Engineer: The target is MO25-like protein At5g47540, with this sequence: MLLDRSNSAVMTRYVSSRDNLMILMNLLRESSKSIQIEAFHVFKLFAANQHKPLDIVSILVANRSKLLRLFADFKLDKEDEQFEADKAQVVREIATLEPKEGP

The starting design is an 80-residue minibinder: NLSSFGFSYKSAFSAIIRVLAIVQSMKIIEAIKEGDPEALKKAKEIREEARSMLTPEQQAIFDEYFNKLLEEFLKERGLQ

Co-folded model of the target and the binder:
């Protein structure tokens, strides 16, 4: 797993993995608040990837409504401007993501 | 790129390691709840295999979160 070519190559492999995305979505849905916060910090990486593989896009689009409702309900007990900014950016990315038909 | 969300590669990898620790702790806890010694042995082997691929710094992050979650589980069940 830890091939040390570059941080960029390792990160790209991680956020291109369907299995990793499915794990994160499950944690976001079915876990305690503290676990959901950690899962969100990693989920941001998938949302930030501007070169999403087709299967990643398909999963995000298929679950768009569910994800948007989840993030609308997801609030910290205390005020956190950086968390709210990150959440808004993730919400915008998910809301505007367009499905692709492939090549 | 990924830095558009205001994080460094170091912080991103730390978050990934914390989630790895969470996933592995949940697998151990599930095996304990099932009461199957073979399932627990397998879960511990998988955890150690994953952990062994980490750098020492990453192992420290992993251990901190794994132990925290396991301790919370034991406290919740009154085992302290």
């Amino acid at each position: 797993m830890l091939l040390d070519r570059s941080n960029s190559a390792v990160m790209t492999r991680y956020v291109s993995s369907r299995d990793n995305l499915m794990i994160l979505m499950n944690l976001l849905r079915e876990s305690s608040k503290s676990i959901q916060i950690e899962a969100f910090h990693v989920f941001k990486l998938f949302a930030a990837n501007q070169h999403k593989p087709l299967d990643i896009v398909s999963i995000l689009v298929a679950n768009r409504s569910k994800l948007l409702r989840l993030f609308a309900d997801f609030k910290l007990d205390k005020e956190d401007e950086q968390f709210e900014a990150d959440k808004a950016q993730v919400v915008r990315e998910i809301a505007t993501l367009e499905p692709k038909e492939g090549p | 790129n990924l830095s558009s969300f205001g994080f460094s590669y170091k912080s991103a990898f730390s978050a990934i390691i914390r989630v790895l620790a969470i996933v592995q702790s949940m697998k151990i806890i599930e095996a304990i709840k099932e009461g199957d010694p073979e399932a627990l042995k397998k879960a511990k082997e998988i955890r150690e295999e994953a952990r062994s691929m980490l750098t020492p710094e990453q192992q420290a992050i992993f251990d901190e979160y794994f132990n925290k979650l396991l301790e919370e589980f034991l406290k919740e069940r009154g085992l302290q």

Where do they meet?

Analyst: The binder's first helix lays Tyr9, Ala12, Phe13, Ile16 and Val19 along a largely hydrophobic target surface that includes Met11, Val42 and Leu45. Binder Phe5 reaches from a loop to target Ala48 and Val90, and binder Arg18 forms a salt bridge with target Glu38. All structures and outcomes here come from computation, not measurement.

Engineer: Take the binder mutant Ser4→Ala/Phe5→Ile/Gln58→Thr. Phe5 rests against target Ala47, Ala48, Gln89 and Val90, Ser4 grazes that glutamine, and Gln58 has no lasting contact.

Analyst: It underperforms the start in silico. Ile5 keeps only target Ala48, although binder Phe7 and Met26 pick up target Lys44 and Glu30. Isoleucine probably cannot span the patch the ring covers.

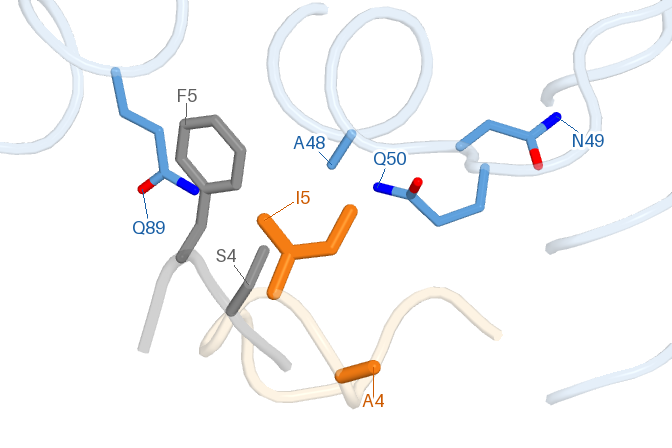
Phe5→Ile and Ser4→Ala near target Ala48 and Gln89, with the old binder overlaid on the new pose, old side chains gray, new ones orange and target residues blue. The close-ups each come from a single predicted structure, whose polar contacts are dashed; the text counts only contacts that most of the models share.

Engineer: What about Asn1→Ser/Ser3→Tyr/Ala15→Arg? Asn1 brushes target Gln50, Ser3 has no stable partner, and Ala15 just reaches target His41 and Val42.

Analyst: This outperforms the start in silico and becomes the current lead, on which further swaps are made. Arg15 lies against target His41 and forms a salt bridge with Glu38. That long, charged side chain is the likeliest cause, though it is not isolated here.

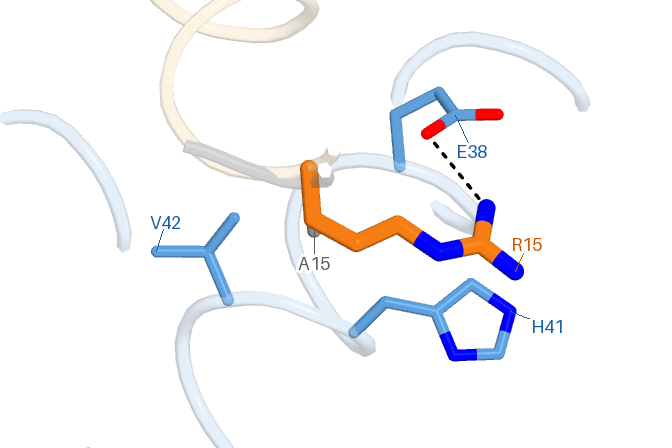
Ala15→Arg beside target Glu38, His41 and Val42.

Engineer: And Phe13→Met/Val23→Ala/Ala50→Gly? Phe13 contacts target Leu2, Val10 and Met11, Val23 skims target Ile23 and Leu27, and Ala50 has no regular partner.

Analyst: The predicted effect is negative. Met13 retains only target Met11, and target Leu27 trades binder Met26 for Ile22. Thinner packing may be responsible, and glycine could also loosen the second helix.

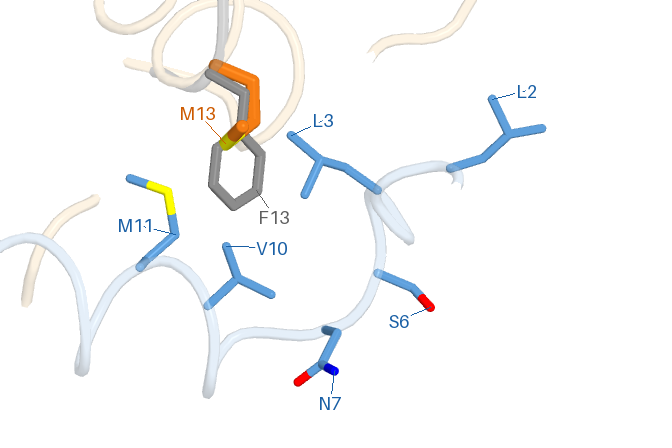
Phe13→Met near target Leu2, Val10 and Met11.

Engineer: How does Ala12→Val/Ser52→Lys fare? Of the two, only Ala12 engages the target, at Leu45.

Analyst: It scores below the current lead, even though Val12 adds target Met11. Valine branches next to the backbone, which helices tend to dislike, and that may outweigh the contact.

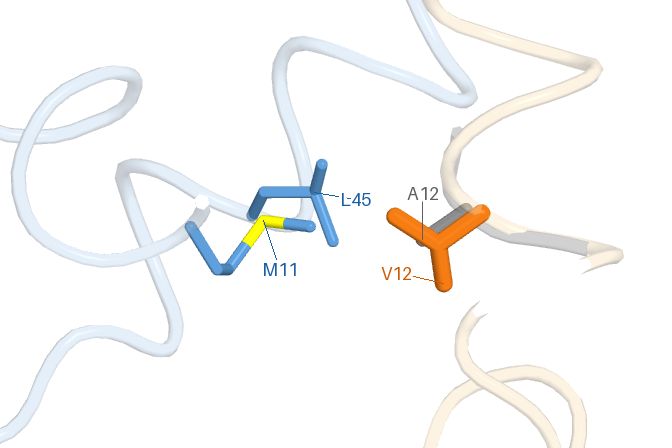
Ala12→Val beside target Met11 and Leu45.

Engineer: Then Ala12→Leu/Gln58→Tyr/Leu69→Val? Ala12 sits on target Leu45 and Leu69 on target Ile35, while Gln58 is unengaged.

Analyst: The set is predicted to be harmless but no improvement, so it is not kept. Leu12 adds target Met11, and Val69 lets go of target Ile35. These may cancel out, and bulk alone seems tolerable at position 12.

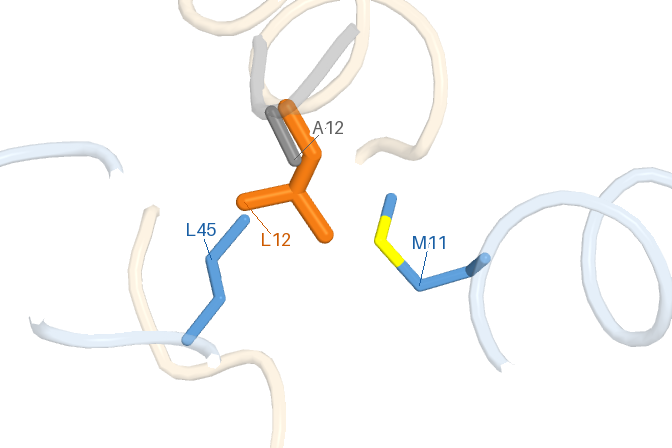
Ala12→Leu beside target Met11 and Leu45.

Engineer: Consider Phe5→Tyr/Tyr9→Glu/Arg15→Ala. Phe5 meets target Lys44, Ala48, Gln89 and Val90, Tyr9 covers target Asn7, Ser8 and Met11, and Arg15 holds target Glu38 and His41.

Analyst: That mutant underperforms in silico. All three positions are left with glancing contacts, and position 15 loses its salt bridge. Any of these could contribute.

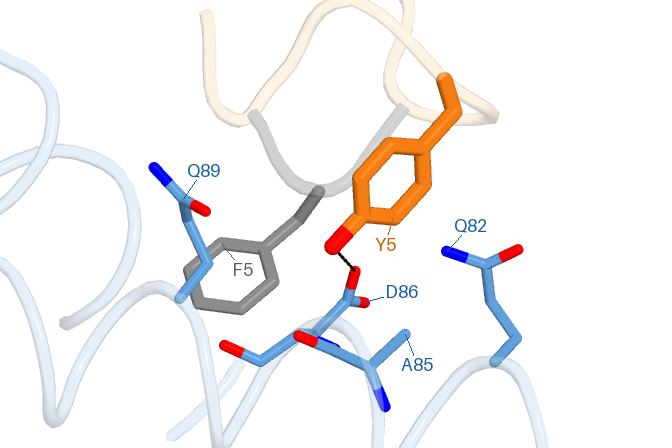
Phe5→Tyr near target Gln82, Asp86 and Gln89, with the old binder overlaid on the new pose.

Engineer: What of Tyr9→Glu/Val23→Ala? Tyr9 lies over target Asn7, Ser8 and Met11, and Val23 lightly meets target Ile23 and Leu27.

Analyst: It scores far below the current lead. Glu9 only grazes target Asp4, Ser8 and Met11, and Ala23 no longer reaches target Leu27. A carboxylate is probably a poor substitute for a broad ring beside methionine, though both swaps may matter.

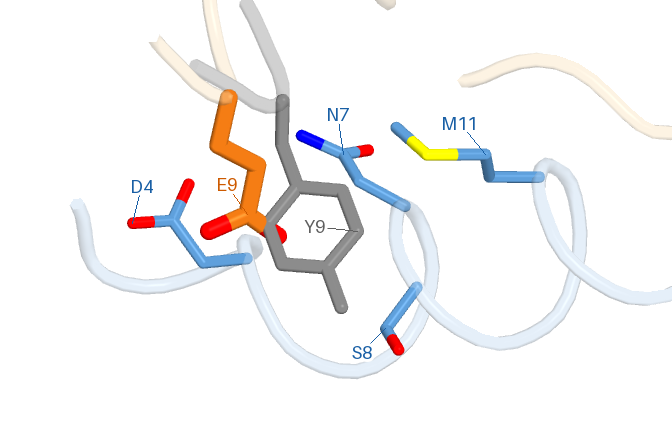
Tyr9→Glu near target Asp4, Asn7, Ser8 and Met11.

Engineer: And Leu20→Gln/Lys27→Met, where neither old residue consistently touches the target?

Analyst: The pair is predicted to be harmful. The new residues make no lasting contact either, so the interface offers no explanation.

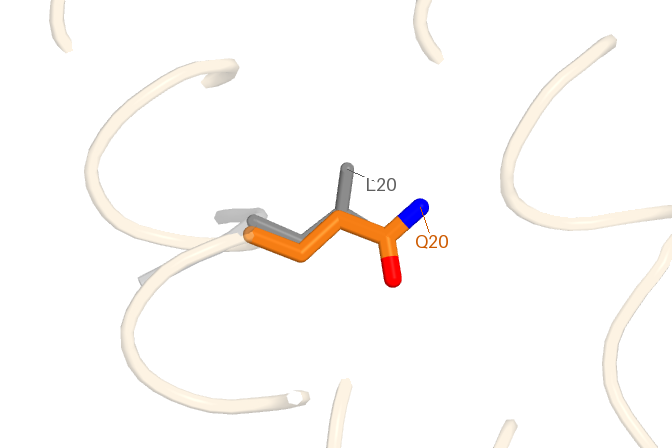
Leu20→Gln, with no target residue close enough to draw.

Engineer: How about Leu2→Met/Arg18→Phe? Binder Leu2 brushes target Met11, Ala48 and Asn49, and Arg18 pairs with target Glu38.

Analyst: The predicted effect is strongly negative. Phe18 still touches target Glu38 but cannot pair with its charge, while binder Ile16 and Val19 lose target Val42 and Leu24, respectively. New hydrogen bonds, including one between the backbones of Met2 and target Gln50, apparently cannot offset those central losses.

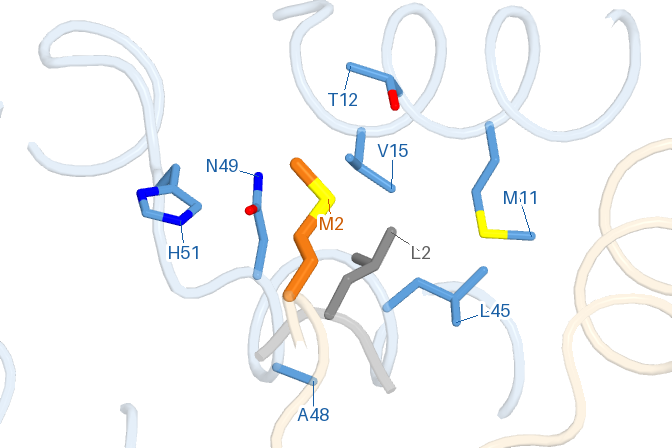
Leu2→Met near target Met11, Ala48 and Asn49.

Engineer: What happens with Phe7→Met/Lys10→Glu? Phe7 leans on target Leu45, and Lys10 has no stable partner.

Analyst: It scores above the current lead and takes its place. Met7 only skims target His41, Lys44 and Leu45, and Glu10 stays unengaged, so the contacts do not explain the gain or show which swap provides it.

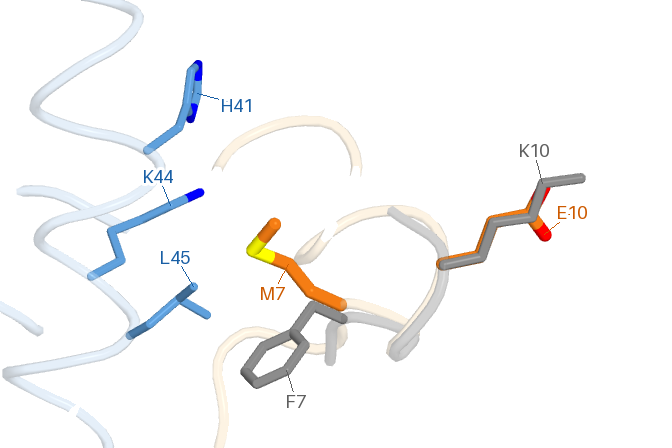
Phe7→Met and Lys10→Glu, with target His41, Lys44 and Leu45.

Engineer: From there, Tyr9→Glu/Glu30→Arg/Phe73→Tyr? Only Tyr9 has firm target contacts, with Asn7, Ser8 and Met11.

Analyst: This underperforms in silico. Glu9 keeps only target Asn7, although binder Tyr3 and Met7 settle against target Met11 and His41. Losing the ring's coverage is again a plausible cause.

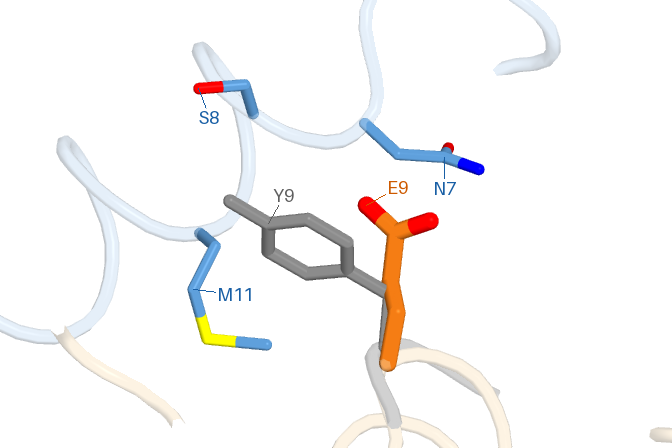
Tyr9→Glu beside target Asn7, Ser8 and Met11.

Engineer: And Ser11→Glu/Ala12→Val? Ser11 has no regular partner, and Ala12 touches target Leu45.

Analyst: The predicted effect is negative. Val12 again adds target Met11, and Glu11 finds nothing. That fits valine being awkward in this helix, without proving it.

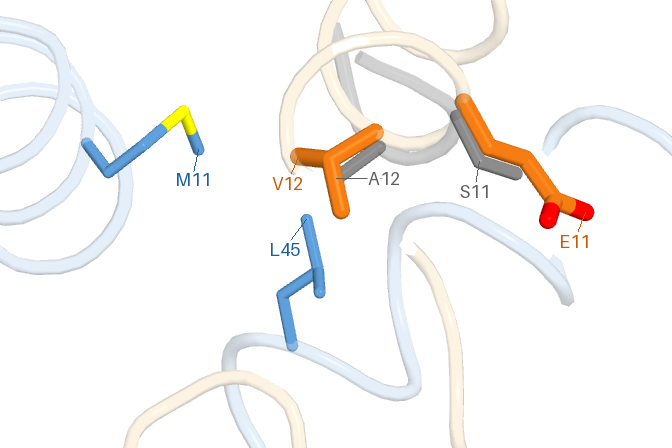
Ala12→Val and Ser11→Glu, with target Met11 and Leu45.

Engineer: Take Tyr9→Glu/Phe13→Met/Arg15→Met. Between them the rings cover target Met1, Asn7, Ser8, Val10 and Met11, while Arg15 engages target Glu38 and His41.

Analyst: It is predicted to be very harmful. Much of the packing survives, and Glu9 hydrogen-bonds to the backbone of target Ser8. However, Met13 loses target Met1, and Met15 keeps target His41 without the salt bridge. Losing that charge pair probably compounds the loss of the rings.

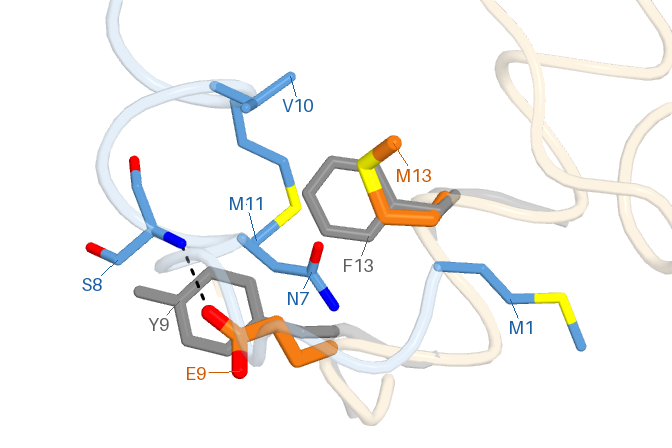
Phe13→Met and Tyr9→Glu near target Met1, Asn7, Ser8, Val10 and Met11.

Engineer: What about Ala12→Val/Glu30→Arg? Ala12 rests on target Leu45, and binder Glu30 is unengaged.

Analyst: It scores far below the current lead. Val12 adds target Met11 as before, and Arg30 has no lasting contact. Valine is the recurring suspect, but the contacts do not account for so large a drop.

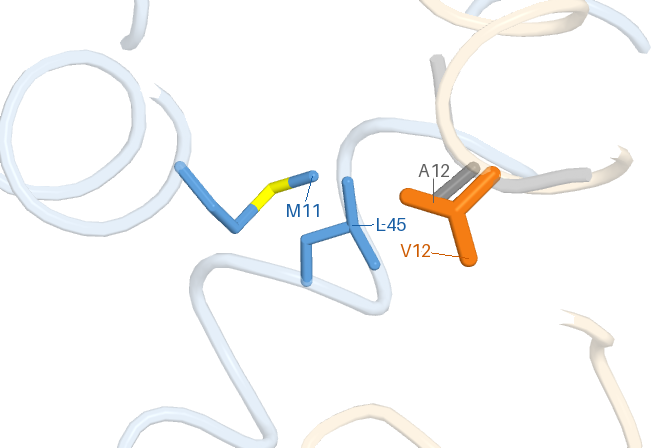
Ala12→Val next to target Met11 and Leu45.

Engineer: Then Phe13→Asp/Leu54→Gln/Leu69→Ala? Phe13 contacts target Met1, Asn7, Val10 and Met11, Leu54 grazes target Met1, and Leu69 meets target Ile35.

Analyst: It underperforms badly in silico, and the binder shifts position. Asp13 only brushes target Asn7 and Val10, the other two positions disengage, and binder Ile16 loses target Val42. Binder Glu72 and Phe73 find target Ser32 and Ile35, but a charge facing a hydrophobic patch likely costs more than they recover.

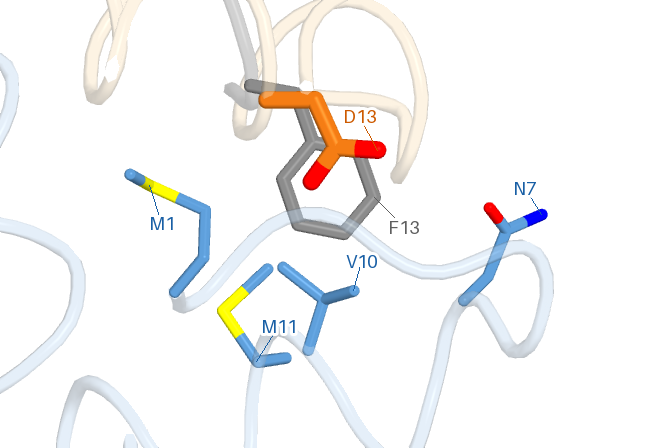
Phe13→Asp near target Met1, Asn7, Val10 and Met11.

Engineer: How does Tyr9→Glu/Phe13→Met do, replacing both rings around target Asn7 and Met11?

Analyst: It scores below the current lead. Glu9 loses target Met11, and Met13 loses target Met1. The drop is smaller than when Arg15→Met accompanies the same pair, which supports a contribution from Arg15 itself.

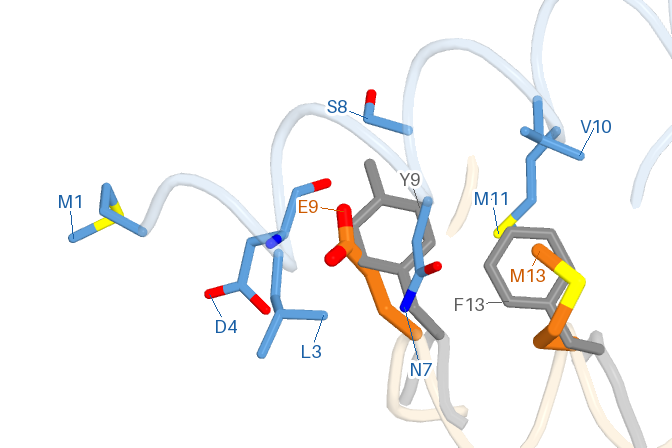
Phe13→Met and Tyr9→Glu beside target Met1, Asn7, Ser8, Val10 and Met11.

Engineer: And Phe5→Arg/Ile17→Met/Val23→Ile? Phe5 nestles among target Lys44, Ala48, Asp86, Gln89 and Val90. Ile17 just reaches target Met1, and Val23 skims target Ile23 and Leu27.

Analyst: The predicted effect is strongly negative. The binder cannot be placed reliably, so its new contacts are unknown. Arginine may suit the ring's partly hydrophobic site poorly, but that is conjecture.

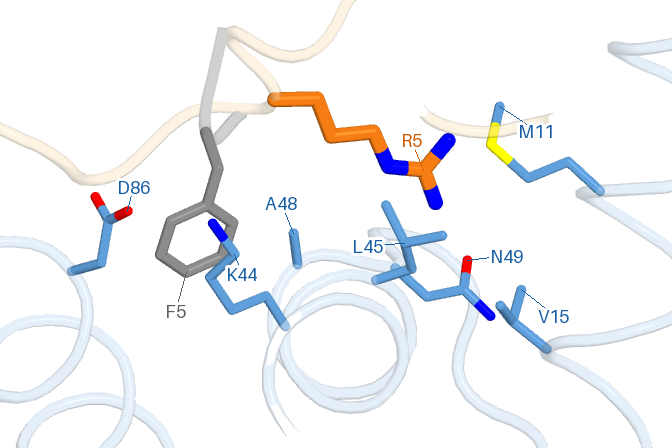
Phe5→Arg, with target Lys44, Leu45, Ala48 and Asp86.

Engineer: Which design comes out best overall?

Analyst: The one carrying Asn1→Ser/Ser3→Tyr/Phe7→Met/Lys10→Glu/Ala15→Arg. It outperforms the start in silico, and its interface is confidently predicted. Its sequence is: SLYSFGMSYESAFSRIIRVLAIVQSMKIIEAIKEGDPEALKKAKEIREEARSMLTPEQQAIFDEYFNKLLEEFLKERGLQ

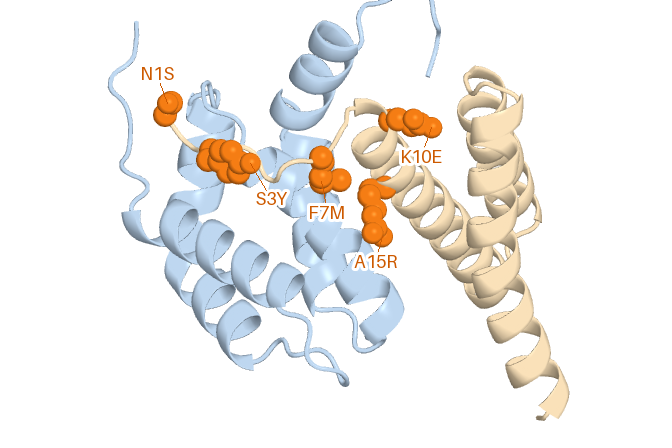
The whole final complex, with the target pale blue, the binder pale orange and side chains that differ from the start as orange spheres.

Engineer: So what does this target want from a binder?

Analyst: The predictions favor aromatic rings at three binder positions: Phe5 against target Ala48, Gln89 and Val90, and Tyr9 and Phe13 around target Asn7 and Met11. They also favor Arg15 and Arg18, both paired with target Glu38. Binder Ile16, Val19, Ile22 and Met26 form a hydrophobic strip running from target Leu45 to Leu27, supported by binder Tyr65 and Leu69, though the strip itself is never varied.

At binder position 12, alanine fits and leucine appears tolerated, whereas every valine mutant scores lower. The predictions also disfavor charges in place of the three rings and neutral replacements for either arginine. Since the swaps come in groups, these preferences are mostly inferences, and an added contact alone does not promise stronger predicted binding.